# A Nanobody Against the Histidine Face of an HPt Domain

An exposed histidine is the signature of an HPt domain, where it relays phosphoryl groups in bacterial signalling. The target here was an HPt domain-containing protein from the Terrabacteria group, possibly just one domain of it, and the binder was a nanobody. Every structure and effect described was computed, not measured.

Target sequence: MDREQQVKLNFLEEAEAYYDRMESALLGGRQGDGDASNLDEVLRAAHSIKGGAAMMGFTPLSRVAHRLEDFLKILRARHGLAPLATDLETLLLQGVDSLRRVNQQHRLGRVVEESWLEREVYPPLRH

Starting nanobody: QVQLVESGGGLVQAGGSLRLSCAASGYTDGIFNMGWFRQAPGKEREGVAAMLLYLNTALYADSVKGRFTISRDKGKNTVYLQMDSLKPEDTATYYCAADVWGSDGDGFAHWGQGTQVTVSS

In silico complex, binder last:
């Protein structure tokens, strides 16, 4: 494995902390007054992954993060400070799982094809 | 709007060091990532280093890892690029860029004017 691949793999490893933070923010927000700030936390992490993945050349990962970000912007615009419904939380958690799945494909050195994204990743994110 | 101002470029001999600064002003609450890109004459612009501000994650291109260090000024939207062990191939115009909330497409949408770095043999 050359140095370029090792730097890119380090990014993919560090990205897991971003996914963990998204998941924690979504699960922790059930308890109260942090609903809008919890969405902002998920948005910040998704936006960071979009930018970082693009810089490191992980275009499929960046695109999934972009779609999740777009969904979150719509939710924030509609919900304001209101708590998220449980089914919306579930959809957002599925979006985080989609990021992890694409991240893992990159870690395994697999080519992530658009047809795979359309079959396995995008259907949960189409809402 | 966000304005980005680079400083610190110049002429340096191979093996030398420079420190670039990029200060962001204006609507800075929307800045999520800041980074450095460079473009040498006749080449495409390439990413050099970035800071993902949410968790302060530093990213580097392979060509500069171990020689360049990106950092940020806590409490201000200023990032630095410490460039050590400079080589003639590092000669380029260096641009600061910011990835701001609401940007279209992938990557960085706001750019500074650039600062020249020239490394002589």
């Amino acid at each position: 494995m050359d140095r370029e691949q090792q730097v890119k793999l380090n990014f993919l490893e560090e990205a897991e902390a971003y996914y963990d933070r998204m998941e924690s923010a979504l699960l922790g927000g059930r308890q109260g007054d942090g609903d809008a700030s919890n969405l902002d936390e998920v948005l910040r992490a998704a936006h960071s992954i979009k930018g970082g993945a693009a810089m490191m050349g992980f275009t499929p990962l960046s695109r999934v993060a972009h779609r999740l970000e777009d969904f979150l912007k719509i939710l924030r615009a509609r919900h304001g400070l209101a708590p998220l419904a449980t089914d919306l939380e579930t959809l957002l958690l599925q979006g985080v799982d989609s990021l992890r799945r694409v991240n893992q494909q990159h870690r395994l050195g697999r080519v992530v094809e658009e047809s795979w994204l359309e079959r396995e990743v995008y259907p949960p994110l189409r809402h | 709007q966000v304005q980005l101002v680079e400083s610190g470029g110049g002429l340096v001999q191979a093996g030398g060091s420079l420190r670039l600064s990029c200060a962001a002003s204006g609507y800075t609450d929307g800045i999520f990532n800041m980074g450095w890109f460079r473009q040498a004459p006749g080449k495409e612009r390439e990413g050099v280093a970035a800071m993902l501000l949410y968790l302060n994650t530093a990213l580097y291109a392979d060509s500069v890892k171990g020689r360049f260090t990106i950092s940020r000024d806590k409490g201000k939207n200023t990032v630095y690029l410490q460039m050590d062990s400079l080589k003639p191939e590092d000669t380029a115009t260096y641009y600061c860029a910011a990835d701001v909330w609401g940007s279209d497409g992938d990557g960085f949408a706001h750019w500074g004017q650039g600062t020249q770095v020239t490394v002589s043999s």

Numbering is sequential along each chain, not by an antibody scheme. Changes were always in the binder, and each variant was made from the current lead, the best design up to that point.

## The loops and the helix bearing His47

The first variant combined L52T+G102Y, in CDR2 and CDR3. The starting design had no reliable pose, so neither old residue had known partners. Introducing the pair lowered predicted affinity. The variant could not be placed either, leaving no contacts to explain the result.

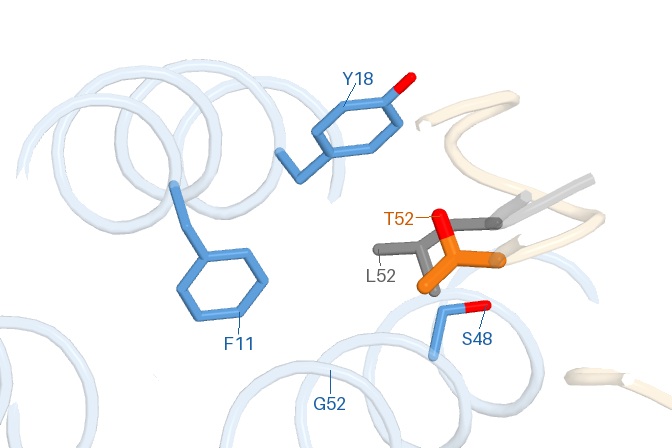
L52T near target Phe11, Tyr18, Ser48 and Gly52, with the old side chain gray, the new one orange and target residues blue. Here and below, any dashes link polar atoms that lie close in one sampled model; a bond that most other predictions lack is treated as absent in the text.

W101I+F108W changed two CDR3 aromatics, likewise without known partners. It was flagged as probably tighter than the start in the prediction, and became the current lead. A pose emerged, with Ile101 against target Leu43, Arg44 and His47, while Trp108 lay on target Gly51 and hydrogen-bonded to its backbone. Glycine leaves a helix surface open to a flat ring, and tryptophan offers an NH that phenylalanine lacks, though either change might have driven the gain.

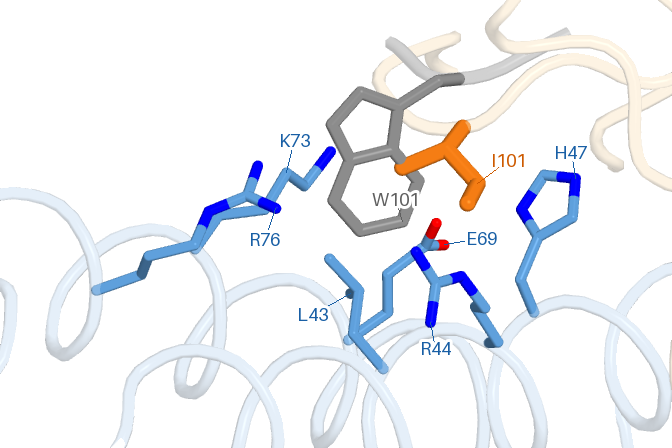
W101I with target Leu43, Arg44, His47, Glu69, Lys73 and Arg76.

F32T+A109D replaced a CDR1 ring touching target Arg44 and His47, and a CDR3 alanine with no steady contact. With the current lead as the baseline, predicted affinity rose greatly, and both changes were kept. Thr32 still touched His47, and Asp109 had no lasting partner. Binder Asp99 lost a hydrogen bond to His47, but the Asp29 backbone gained one to target Arg44, and binder Asn33 bonded to target Ser48. The smaller threonine may have let CDR1 settle closer.

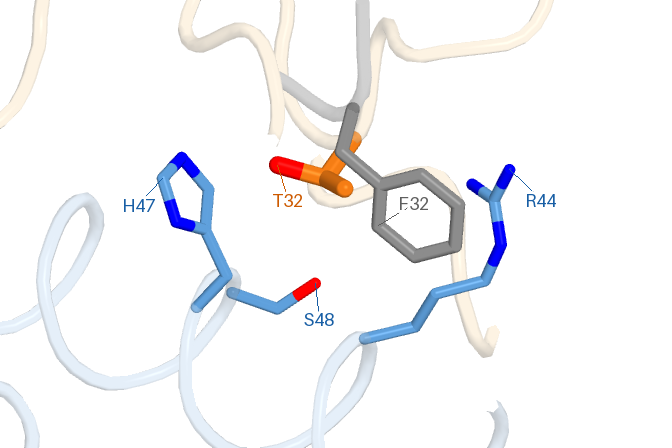
F32T with target Arg44, His47 and Ser48.

## CDR2 around Tyr18, and its partners in the other loops

T32N+L55V altered the threonine on target His47 and a CDR2 leucine resting against target Ala17, Tyr18 and Arg21. Introducing them sharply lowered predicted affinity, and no dependable pose remained. Valine may have been too short to reach that patch, or asparagine a poor fit beside the histidine.

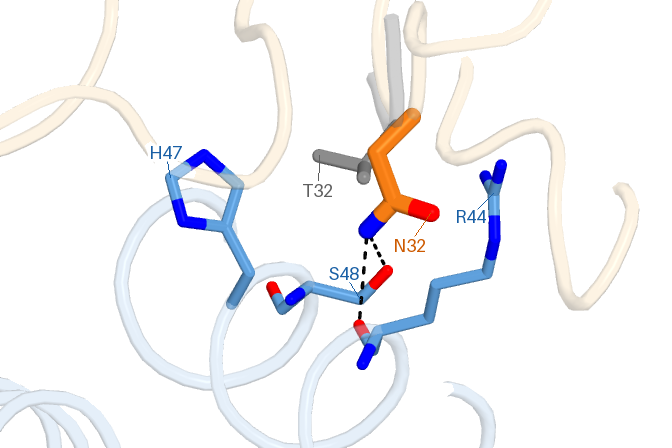
T32N with target Arg44, His47 and Ser48.

L55V+T57I paired the same leucine change with one at Thr57, which touched target Glu14 and Tyr18 and hydrogen-bonded to the latter. It was flagged as probably much looser in the model, which again could not place it. Valine at 55 was common to both losses, but isoleucine also removed the bonding hydroxyl at 57.

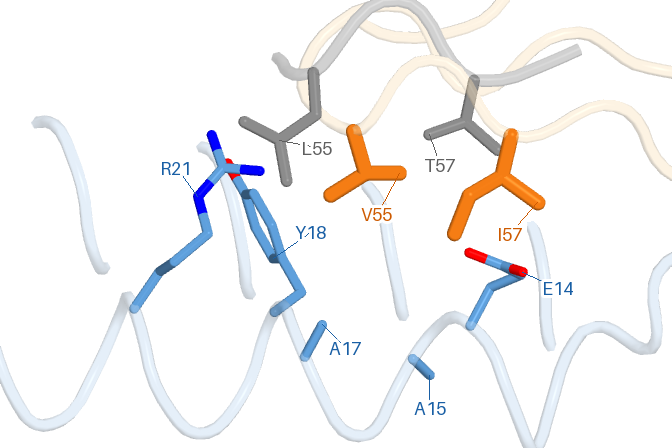
L55V+T57I with target Glu14, Ala15, Ala17, Tyr18 and Arg21.

A58I+G102E changed a CDR2 alanine with no steady contact and a CDR3 glycine whose backbone bonded to target Lys73. Against the lead, predicted affinity rose, and this variant took over. Ile58 made no steady contact and Glu102 only grazed Lys73. However, the binder's Ile101 backbone now bonded to that lysine, and its Asp104 gained a salt bridge to it and a backbone bond to target His66, while Asn33 lost one bond to target Ser48. The benefit may have come indirectly, through loop shape.

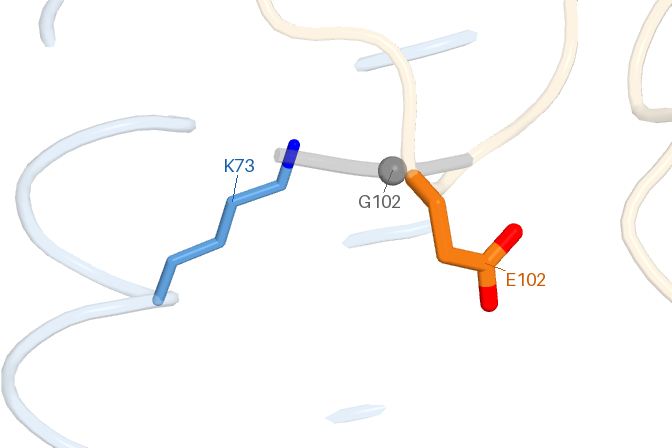
G102E with target Lys73.

T57R+D104Y replaced the threonine on target Glu14 and Tyr18 and the aspartate engaging target Lys73 and His66. Introducing them lowered predicted affinity steeply. Arg57 formed a salt bridge with Glu14 but lost the hydrogen bond to Tyr18. Tyr104 kept the backbone bond to His66 without the salt bridge, and binder Leu52 left target Gly52. The new charge pair apparently could not repay these losses.

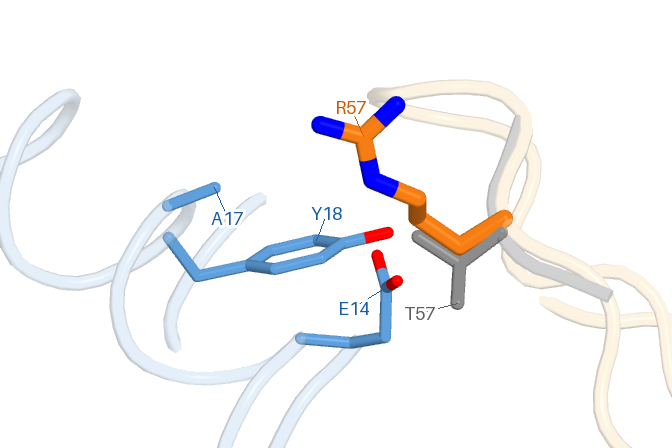
T57R with target Glu14, Ala17 and Tyr18.

L55F+I101W enlarged the leucine on target Ala17, Tyr18 and Arg21 and the isoleucine on target Leu43, Arg44 and His47. The prediction flagged it as probably far looser. Phe55 left Ala17 and spread to target Ala45, Ser48 and Ile49, while Trp101 reached target Asp40 and Arg76 but lost the backbone bond to Lys73. Binder Tyr54 and Thr57 slipped off Tyr18 and Glu14, respectively. The rings touched more residues, yet seemingly displaced their neighbors.

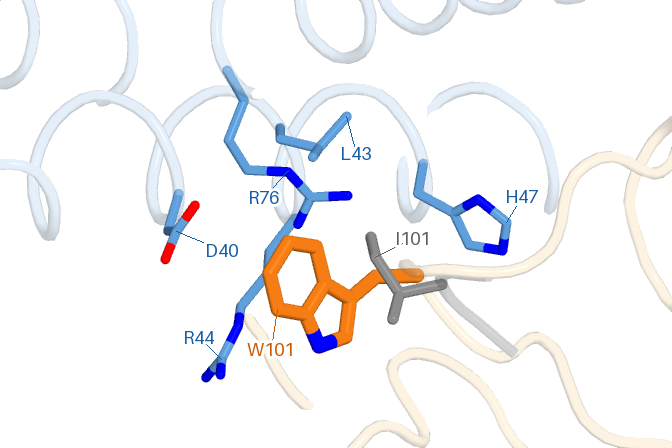
I101W with target Asp40, Leu43, Arg44, His47 and Arg76.

T57V+G105L changed the threonine bonded to target Tyr18 and a CDR3 glycine whose backbone bonded to target Lys50. Relative to the lead, computed affinity fell heavily, and the pose became uncertain. Valine has threonine's shape without its hydroxyl, so the missing bond was a plausible cause, although leucine might also have denied CDR3 a turn that needed glycine.

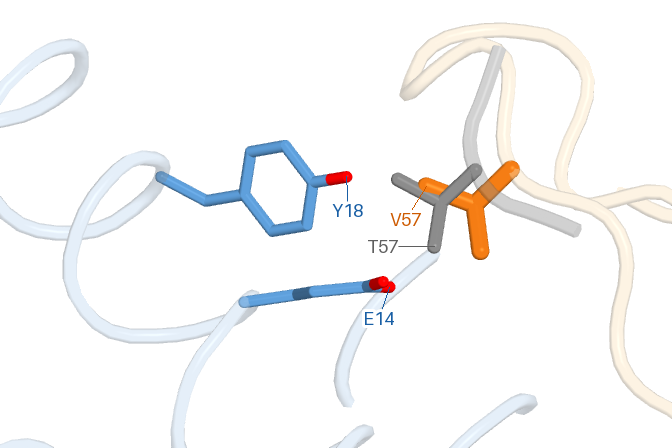
T57V with target Glu14 and Tyr18.

## Beside His47 and Ser48

N33D+D99T altered the asparagine bonded to the backbone of target Ser48 and the aspartate lying against target His47. Introducing them greatly lowered predicted affinity. Both positions kept their neighbors, but Asp33 bonded to the serine's side chain instead, and binder Asp29 lost its bond to target Arg44. The binder's Ser103 backbone switched from target Lys73 to Lys50. Unlike asparagine, charged aspartate cannot donate a hydrogen bond to a backbone carbonyl, which may have loosened CDR1.

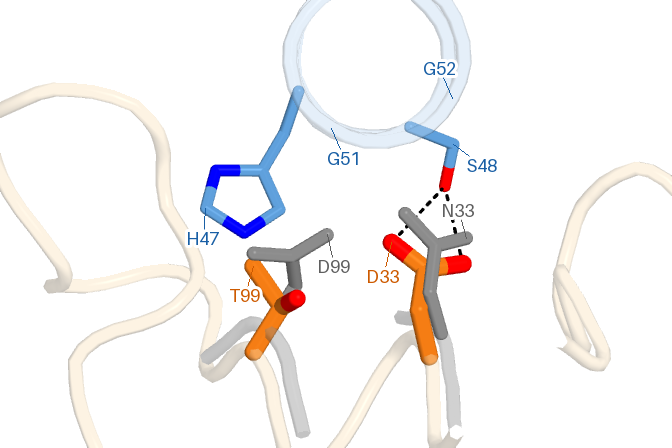
N33D+D99T with target His47, Ser48, Gly51 and Gly52.

T32F+I101W restored two starting residues, replacing a threonine that by now hydrogen-bonded to target His47 and the isoleucine on target Leu43, Arg44 and His47. It was flagged as probably much looser in the model. Phe32 touched Arg44 and His47 without that bond, and Trp101 lost His47 and target Lys73. The backbone bonds linking CDR1 to target Arg44 and Ser48 vanished too, suggesting that two large rings crowded this stretch of helix.

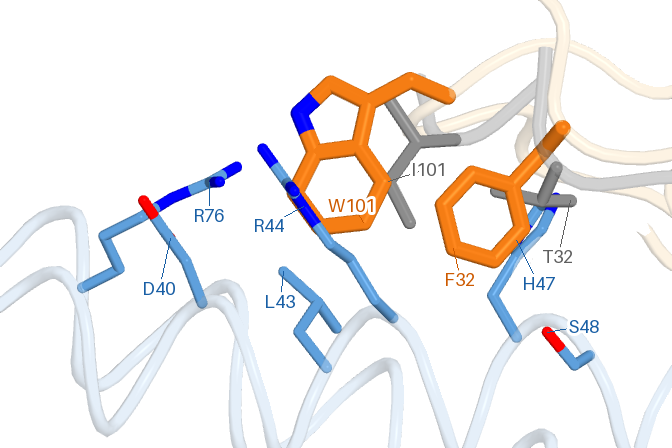
T32F+I101W with target Asp40, Leu43, Arg44, His47, Ser48 and Arg76.

## The methionine patch and the His66 edge

L59I+D106E changed a CDR2 leucine touching target Phe11 and Met56 and a CDR3 aspartate bonded to target His66. With the lead as the baseline, predicted affinity stayed about level, and the lead was retained. Ile59 kept both partners, while Glu106 merely brushed His66 and its surroundings. The greasy patch appeared to accept either isomer, and the lost bond was either minor or offset by new ones to target Ser48 and Arg3.

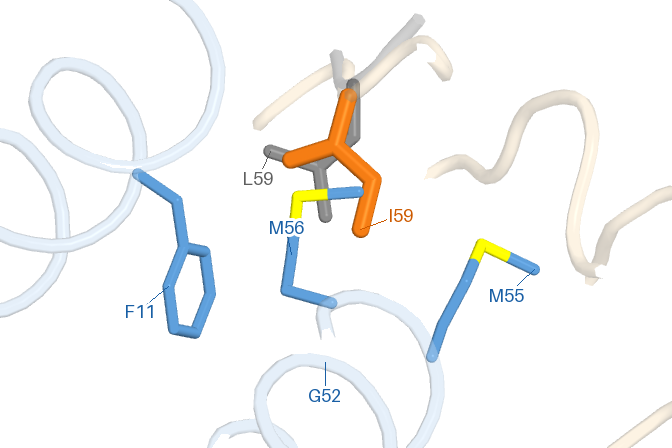
L59I with target Phe11, Gly52, Met55 and Met56.

A50Y+S103N replaced a CDR2 alanine against target Met55 and a CDR3 serine whose backbone bonded to target Lys73. Introducing them cut predicted affinity sharply. Tyr50 touched target Met55 and Met56, and the Asn103 backbone bonded to target Lys50 instead. Binder Asp99 regained its bond to target His47, but Trp108 lost its packing against target Gly51, and Asn33 its bond to the Ser48 backbone. The tyrosine may have wedged the surfaces apart.

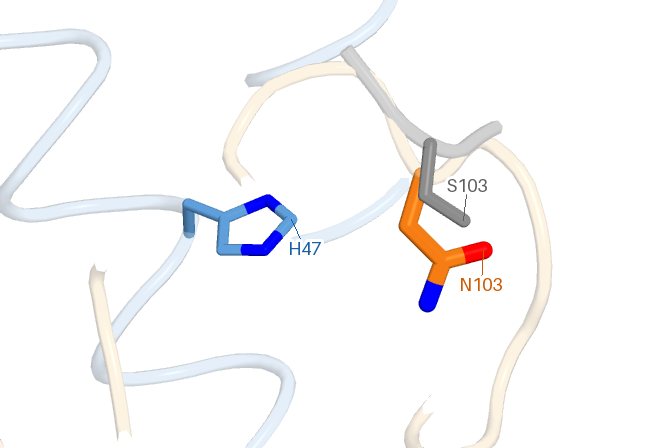
S103N with target His47.

S103N+D106S combined the same serine change with removal of the aspartate bonded to target His66. The model flagged it as probably indistinguishable from the lead, which stayed in place. The Asn103 backbone bonded to target Lys50 and Lys73, Ser106 made only glancing contacts, and CDR1 lost its bonds to Arg44 and the Ser48 backbone. Asparagine thus seemed tolerable at 103, pointing to Tyr50 as the likelier cause of the previous loss.

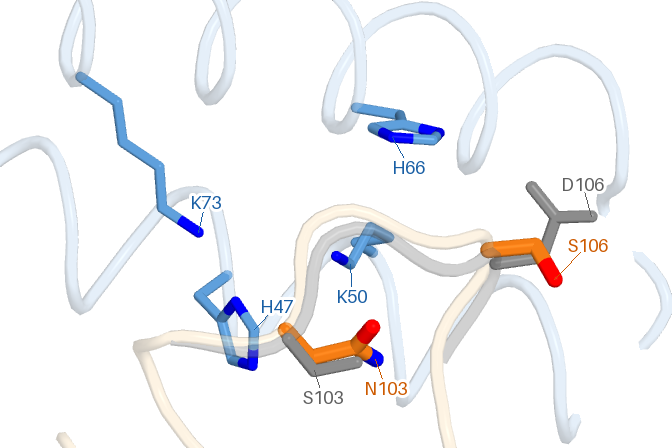
S103N+D106S with target His47, Lys50, His66 and Lys73.

## Packing along the central helix

L52I+D99L altered the leucine against target Tyr18 and Gly52 and the aspartate against target His47. Compared with the lead, predicted affinity dropped greatly, and no trustworthy pose was found. Isoleucine branches nearer the backbone and may have fitted poorly, while leucine at 99 put a nonpolar group beside the histidine.

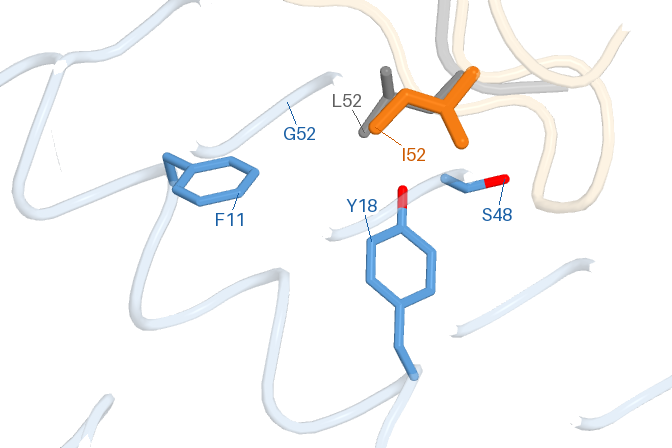
L52I with target Phe11, Tyr18, Ser48 and Gly52.

A50I+Y54S changed the alanine on target Met55 and a CDR2 tyrosine that touched target Tyr18, Arg21, Glu41, Arg44 and Ala45 and hydrogen-bonded to Glu41. Introducing them greatly lowered predicted affinity and left the binder without a settled position. Serine could hardly have spanned two helices as the ring did, and added bulk at 50 was again suspect.

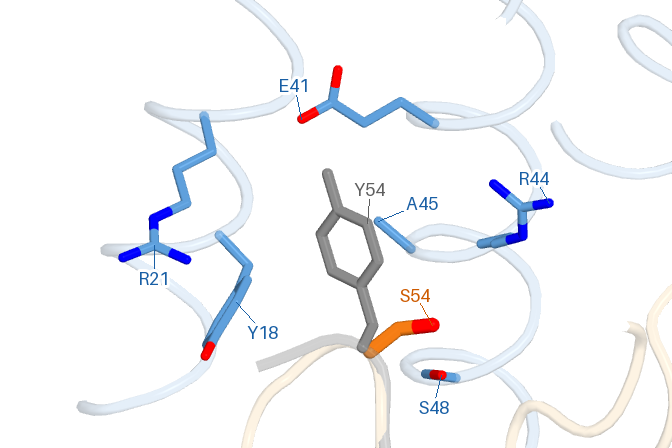
Y54S with target Tyr18, Arg21, Glu41, Arg44, Ala45 and Ser48.

I101V+W108Q shrank the isoleucine on target Leu43, Arg44 and His47 and the tryptophan that covered target Gly51 and Met55 and bonded to the glycine's backbone. It was flagged as probably far looser in the prediction, with no credible pose. Both changes removed nonpolar surface, and glutamine, though able to donate a hydrogen bond, presumably could not replace a flat ring.

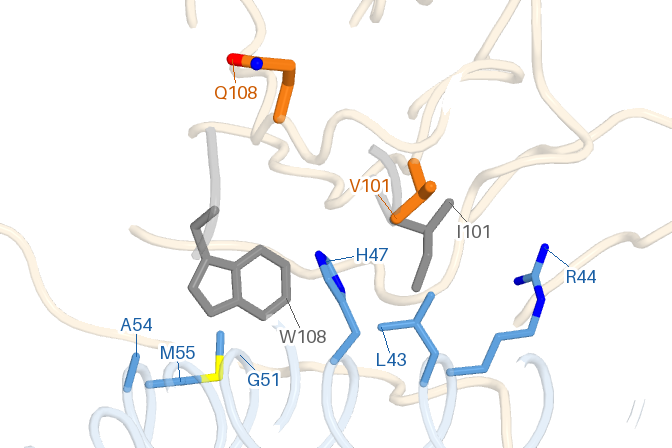
I101V+W108Q laid onto the lead's pose, with target Leu43, Arg44, His47, Gly51, Ala54 and Met55.

## What the site asks of a binder

The best design carried F32T+A58I+W101I+G102E+W108F's reverse, F108W, together with A109D. It had a confidently modelled interface and was predicted to bind far more tightly than the start.

Final nanobody: QVQLVESGGGLVQAGGSLRLSCAASGYTDGITNMGWFRQAPGKEREGVAAMLLYLNTILYADSVKGRFTISRDKGKNTVYLQMDSLKPEDTATYYCAADVIESDGDGWDHWGQGTQVTVSS

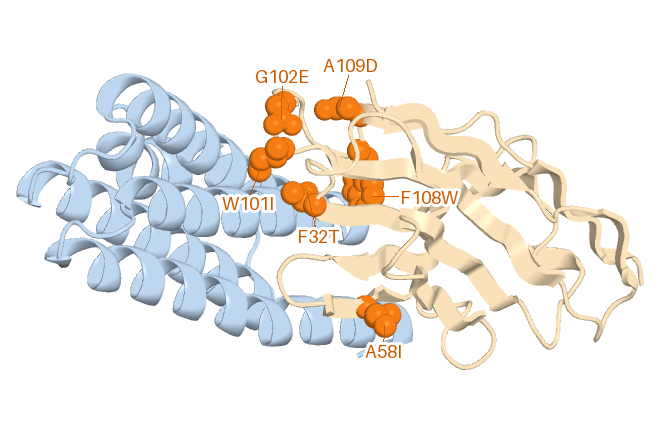
The final complex, with the target pale blue, the binder pale orange and side chains differing from the start as orange spheres.

Because changes came in pairs, preferences at single positions remained inferences. Around target His47 and Ser48, the predictions favored compact binder residues: threonine at 32, asparagine at 33, aspartate at 99 and isoleucine at 101. They favored large rings where there was room, with binder Trp108 over target Gly51 and Met55, and binder Tyr54 reaching from target Tyr18 to Glu41.

Around target Tyr18, they favored leucines at binder positions 52 and 55 and the hydroxyl of Thr57. Near target Lys50, His66 and Lys73, they favored a CDR3 offering backbone hydrogen bonds, with an acid at 104 and glycine at 105. Binder positions 59, 103 and 106 appeared tolerant of the modest substitutions tried.

The predictions argued against bulk at binder position 50, aromatic rings at 32, 55 and 101, and trimming the side chains at 54, 55, 101 and 108. A longer list of contacts was no advantage in the models when it cost the hydrogen bonds and packing that already held the loops in place.